Designing a minibinder against a bacterial polyhydroxyalkanoic acid system protein

The target was a bacterial polyhydroxyalkanoic acid system protein, possibly a single domain of it. The site was a face of its β-sheet, with tryptophans among polar and charged side chains, together with its N-terminus and nearby loops.

Target sequence: MPLINLSVQHRRSLEEARQQLQMAVHKVQGQFGALVRQVTWSADRSWVRLDGLGFWVEMWVDAQEVHVSGDLPLLGKLLGSPVATGLKQIVQQTFQPKLS

Starting binder, 76 residues: MLVDEWEVEDSNGEQVVIRFFRLADGRVRMMFLGESYSERHQRLYRRYSRRFERLVAEGRDEEAREAARAFARELA

Predicted complex (target, then binder):
Amino acid sequence: MPLINLSVQHRRSLEEARQQLQMAVHKVQGQFGALVRQVTWSADRSWVRLDGLGFWVEMWVDAQEVHVSGDLPLLGKLLGSPVATGLKQIVQQTFQPKLS
Amino acid sequence: MLVDEWEVEDSNGEQVVIRFFRLADGRVRMMFLGESYSERHQRLYRRYSRRFERLVAEGRDEEAREAARAFARELA
């Protein structure tokens, strides 16, 4: 059963990182929205929780990194690899530095 | 916000990292960072992270630290 724990360095201000977190959640909802039942944000939008059937994911940002922690016990046994891989890709792509 | 980080060599000889974060709602989250997880490591993490977070929520910080240390010992 796959756990997801991921930290990715961003080279942005904290406010930009919050905006990128919102973009990442939009991408997750676009790809996996049928699985996501509830999205809960902190008041300052630096932390978010996604709940679904048989899984949860939390994502948060600080001044240096974006962090993802989740547990996909039911999906992970059968289908967790595609969802976990897709989530990791979304986070990595969303928070990559804009260079060249 | 990262508040602590521990490096541990697991029973397979692989380096893993335990990180502790203060979240916006005041909770402290324990993360276990590795490339993949055995079933045993996943069971240990679920057990100890639940205990750790409960103890922090109850204001029992030293007992929470002891739970985190026990998790690190079980990984080794």

All structures were predicted and all outcomes came from scoring their interfaces, so nothing was measured. Each variant was made from and compared with the parent, the best design up to that point. Residues belong to the binder unless assigned to the target.

1. E39V replaced a first-helix glutamate that hydrogen-bonded to the backbone of target M1. The score was essentially unchanged. V39 made no steady contact, suggesting that this bond was dispensable.

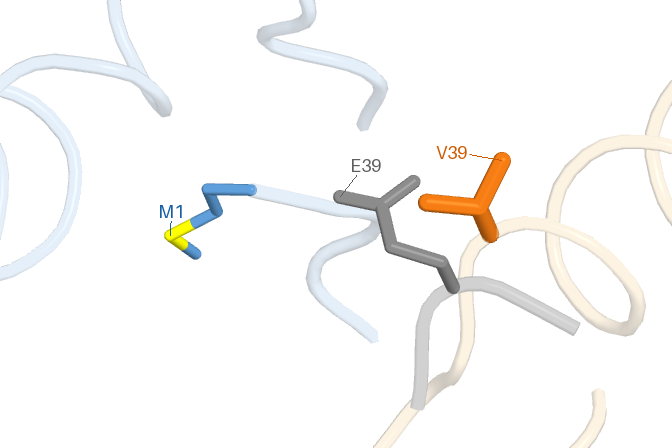
E39V near target M1, with the old side chain gray, the new one orange and target residues blue. Throughout, dashed lines are the polar contacts of just the one model drawn; a bond that most other predictions lack is treated as absent in the text.

2. Y37H changed a loop tyrosine that lay against target L3. The modelled interface improved greatly, and this variant became the parent. H37 had no steady contact, while R27 gained packing against target W47. That distant gain may have helped, but the local contacts did not explain the result.

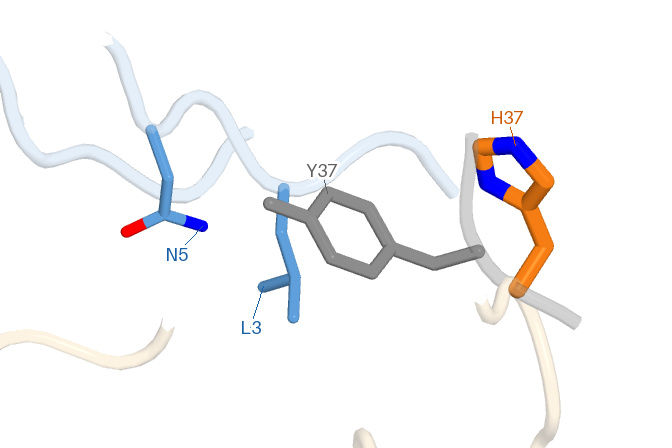
Y37H with target L3 and N5.

3. A24L and Y45F were combined. Loop residue A24 had grazed target R18 and D44, while helical Y45 packed on target L3 and hydrogen-bonded to target S69. The pair was inferior by the score. L24 reached target L14, F45 kept only the packing, and M31 left target H67. Losing the hydroxyl may have mattered, though neither replacement was tested alone.

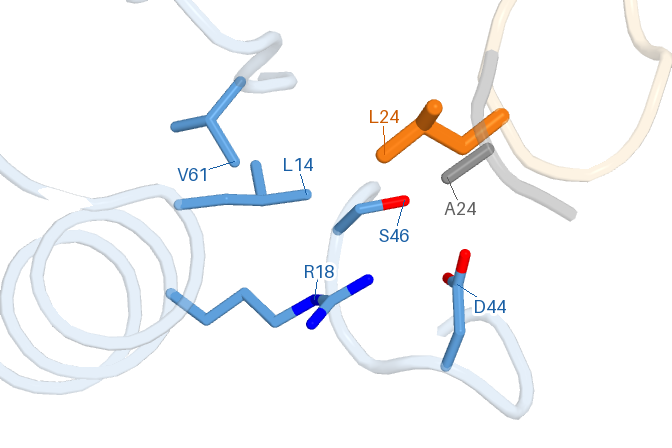
A24L with target L14, R18 and D44.

4. L33F altered a third-strand residue resting on target N5, and G34A a loop residue with no steady contact. The modelled interface deteriorated. F33 touched target N5 and S7, A34 made no steady contact, and Q42 lost its bond to target M1. A methyl group at 34 might have strained the loop.

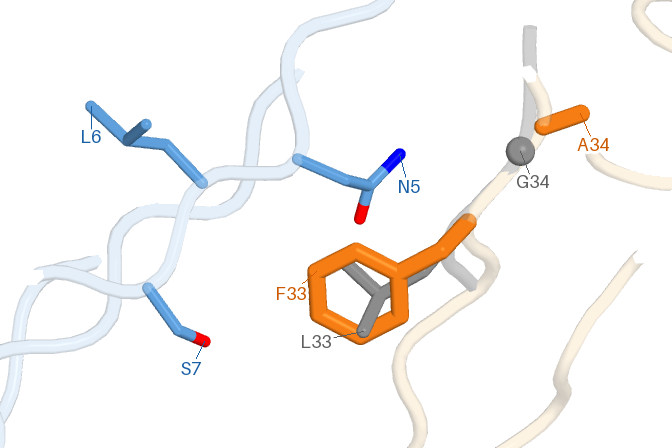
L33F and G34A with target N5, L6 and S7.

5. A24L was paired with F32L. A24 had skimmed the target, whereas F32 packed on target L3 and made a backbone hydrogen bond to target N5. By the score, the variant was far inferior. L24 met target D44, and L32 kept the bond but not the packing. M31 and L33 also lost contacts, so the ring may have helped seat the third strand.

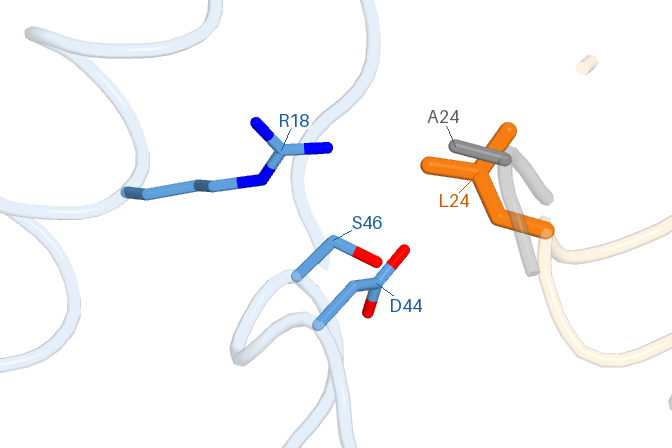
A24L with target R18, D44 and S46.

6. Q42H and R46G both lay in the first helix. Q42 had bonded to the backbone of target M1 and packed on target L3, and R46 formed a salt bridge with target D71. The variant scored as inferior. H42 bonded to target M1 and D71, but G46 made no steady contact. Plausible costs were the missing salt bridge and glycine's tendency to loosen helices.

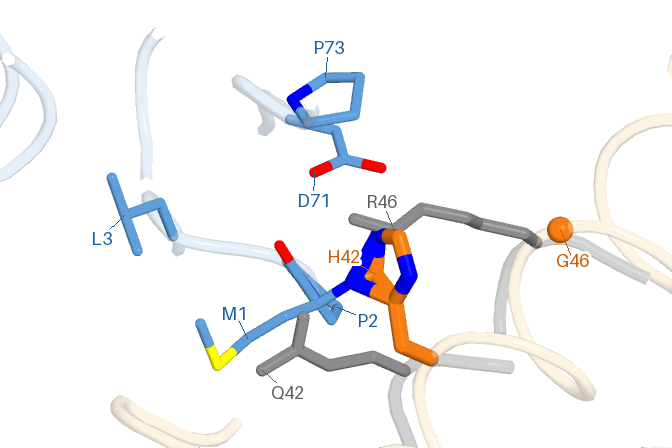
Q42H and R46G with target M1, L3 and D71.

7. R27V shortened the third-strand arginine lying on target W47. A large deterioration of the modelled interface followed. V27 had no steady contact, and Q42 lost its bond to target M1. Arginine's long chain and flat cationic tip suit a tryptophan ring, which valine probably could not reach.

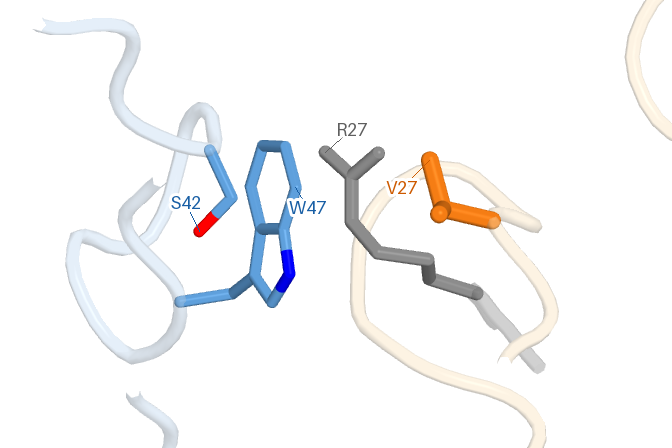
R27V with target S42 and W47.

8. A67L enlarged a second-helix residue with no steady target contact. The score barely moved, probably because L67 also stayed clear of the interface.

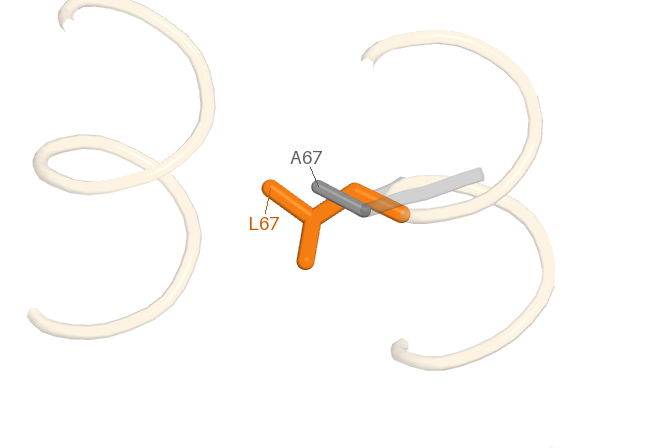
A67L, with no target residue close enough to draw.

9. F32A and L33E replaced the strand neighbours that packed on target L3 and N5, respectively. This variant was inferior by the score. A32 retained its backbone bond and E33 hydrogen-bonded to target S7, but the new polar contact apparently did not make up for the lost packing.

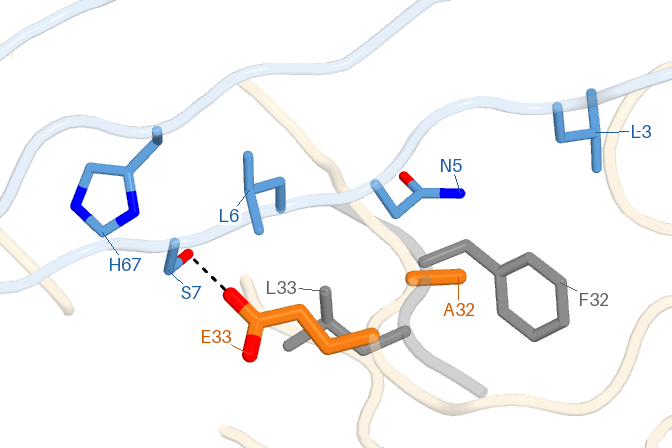
F32A and L33E with target L3, N5 and S7.

10. A24V and R27F changed the alanine near target R18 and D44 and the arginine on target W47. The modelled interface deteriorated sharply. V24 touched target D44, F27 found no steady partner, and F32 lost its backbone bond to target N5. Together with variant 7, this suggested that hydrophobicity could not substitute for arginine, although A24V may have contributed.

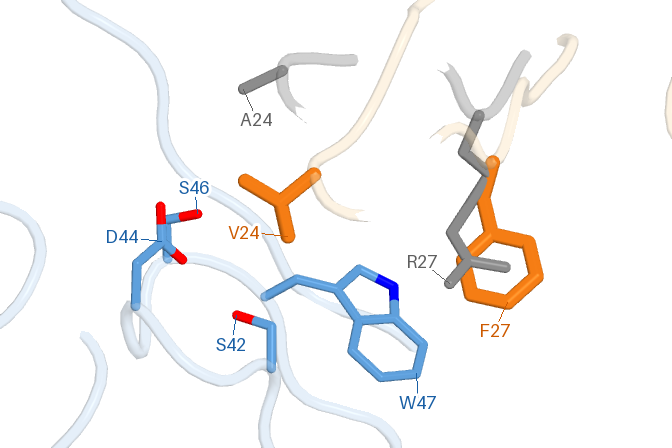
A24V and R27F with target D44 and W47, the old binder laid onto the new pose.

11. Q42V and S49H were both first-helix replacements. Q42 had contacted target M1 and L3, while S49 had no steady partner. The pair was superior by the score and was carried forward. V42 packed on target P2 and L3, H49 on target W56, and H37 on target L3. The added packing probably helped, but the credit could not be divided.

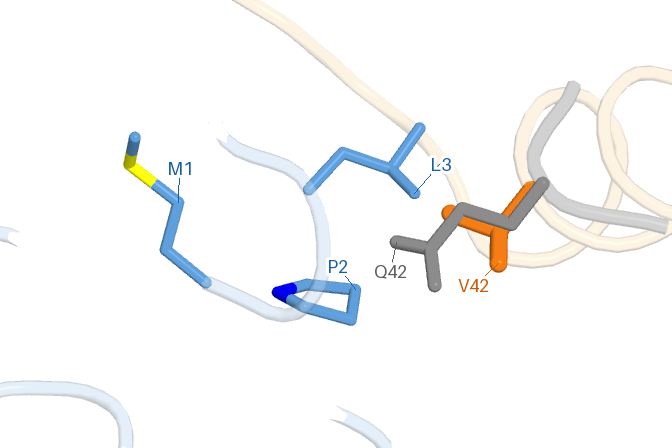
Q42V with target M1, P2 and L3.

12. L33F and H37Y changed residues resting on target N5 and L3, respectively. The modelled interface improved, giving a new parent. F33 spread over target N5, L6 and S7, and Y37 packed on target L3 while hydrogen-bonding to target N5. M31 reached target S69, and E53 no longer sat near the like-charged target E58. Both incoming residues had appeared in poorer designs, so their value seemed to depend on their surroundings.

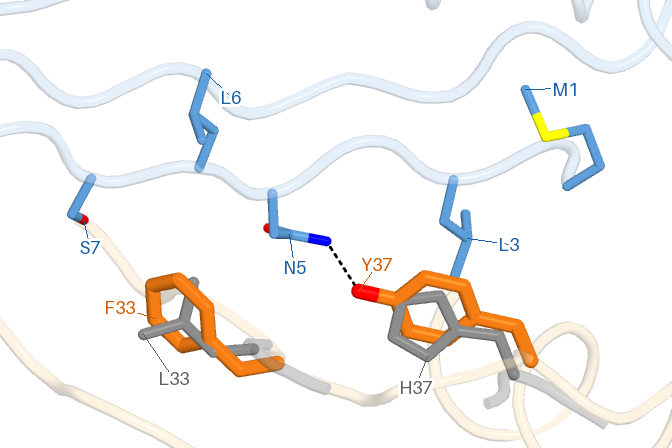
L33F and H37Y with target L3, N5, L6 and S7.

13. L23E replaced the second-strand leucine lying against target W47 and W60. The result was far inferior by the score, and no binding arrangement could be predicted with confidence. A carboxylate was probably costly to bury against two tryptophans, especially near target E58.

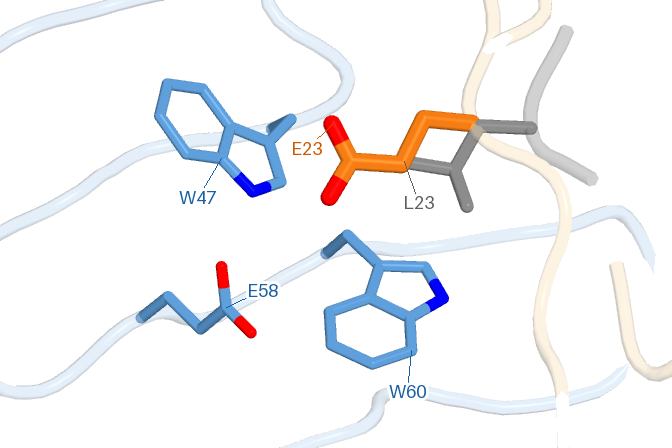
L23E with target W47, E58 and W60, the variant laid onto the earlier design's pose.

14. Y37F removed the hydroxyl from the tyrosine that packed on target L3 and bonded to target N5. The modelled interface deteriorated greatly. The binder shifted, placing F37 at target A43, while F32 left target L3 and V42 left target P2. The hydroxyl probably helped fix this parent's position, although the histidine-bearing parents had managed without it.

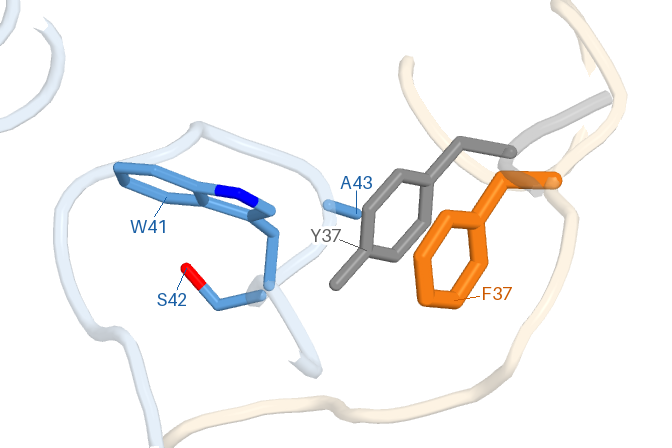
Y37F with target W41, S42 and A43, the old binder laid onto the new pose.

15. M31R replaced a third-strand methionine nestled among target N5, W60, H67 and S69. It proved far inferior by the score. R31 hydrogen-bonded to target N5, S7, H67 and S69 and to the target backbone, but F32, F33 and V42 each lost packing. Those bonds probably did not repay burying a charge and disturbing its neighbours.

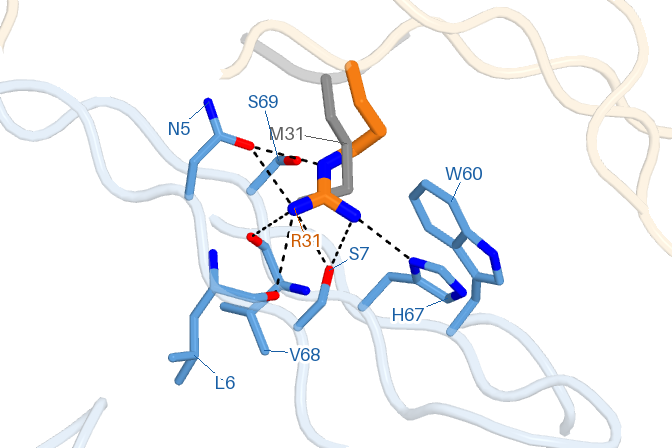
M31R with target N5, S7, W60, H67 and S69.

16. V42T put a hydroxyl on the side chain that packed against target P2 and L3. The score held about level, and the parent was retained. T42 only brushed target M1 and L3, so tight packing here seemed optional for a residue of this size.

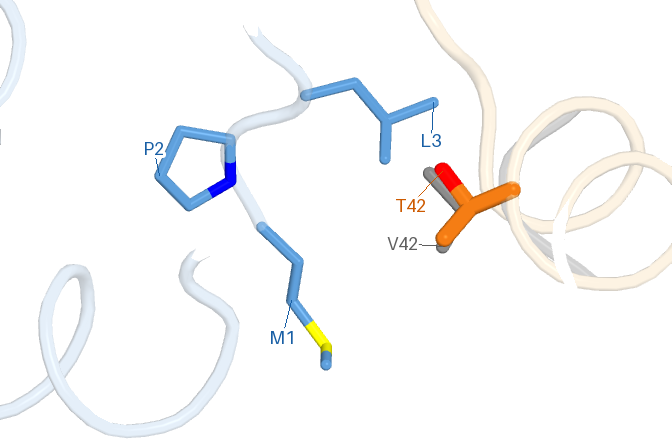
V42T with target M1, P2 and L3.

17. M1Y and V42W enlarged the binder's first residue, which grazed target D62, and the valine on target P2 and L3. The modelled interface deteriorated markedly. Y1 still only grazed target D62, W42 kept target L3 alone, M31 left target H67, and E53 approached target E58. Tryptophan may have been too bulky, though it was not tested separately.

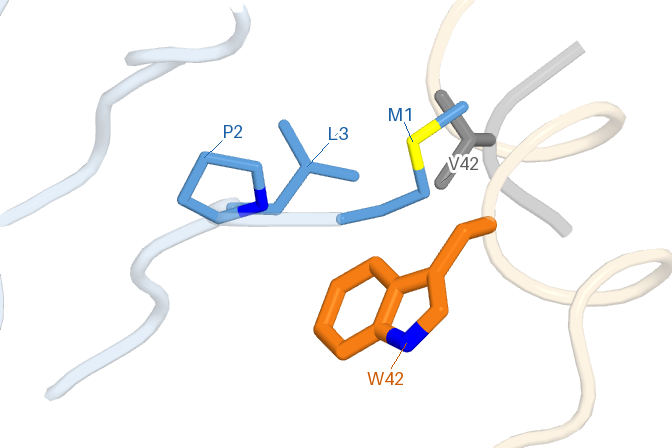
V42W with target M1, P2 and L3.

18. F21A and F32V replaced two strand rings. F21 had covered target W60 and H67, and F32 had packed on target L3 and bonded to target N5. The score placed this variant far below the parent. A21 made no steady contact, V32 scarcely reached target N5, and M31 lost target N5 and S69. Shrinking both probably left the sheet poorly covered.

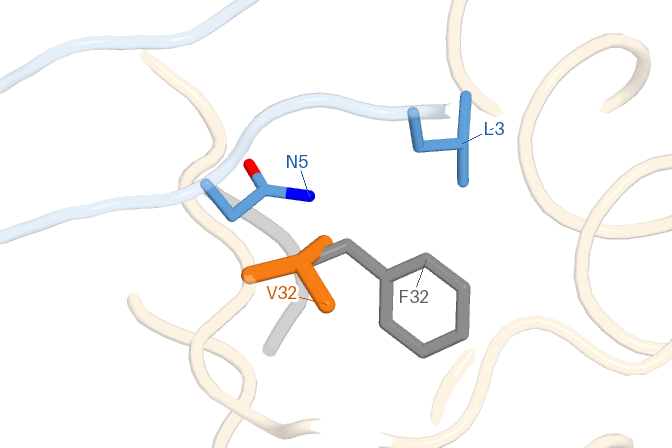
F32V with target L3 and N5.

Variant 12 was the best overall. It carried L33F, Q42V and S49H, with Y37 restored. It was far superior to the start by the score, and its interface was predicted with confidence.

Final sequence: MLVDEWEVEDSNGEQVVIRFFRLADGRVRMMFFGESYSERHVRLYRRYHRRFERLVAEGRDEEAREAARAFARELA

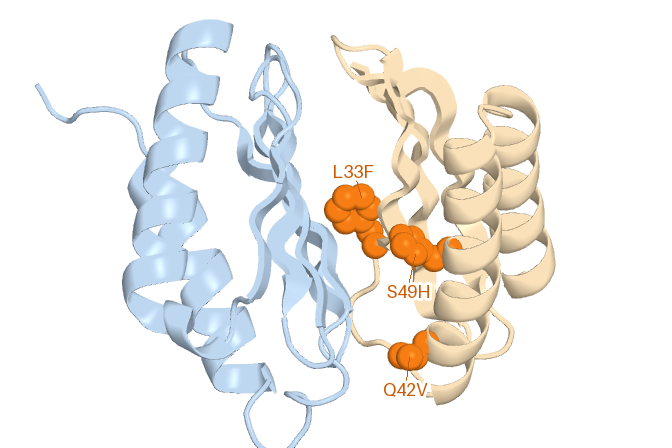
The final complex, target pale blue and binder pale orange, with side chains that differ from the start as orange spheres.

The predictions favored hydrophobic cover for target W47, W60 and H67 from F21, L23 and M31, flanked by arginine at 27. Along the target's first strand, they favored phenylalanine at 32 and, in the final setting, F33 together with Y37 and its hydroxyl. The helix suited a compact valine or threonine at 42, with Y45 on target L3 and H49 on target W56. R29 and R46 supplied salt bridges to target E58 and D71, though neither was tested alone. The predictions disfavored charge at 23 or 31, valine at 27, and phenylalanine at 37. With less certainty, because the replacements came in pairs, they also disfavored smaller residues at 21 and 32, larger ones at 24, tryptophan at 42 and glycine at 46.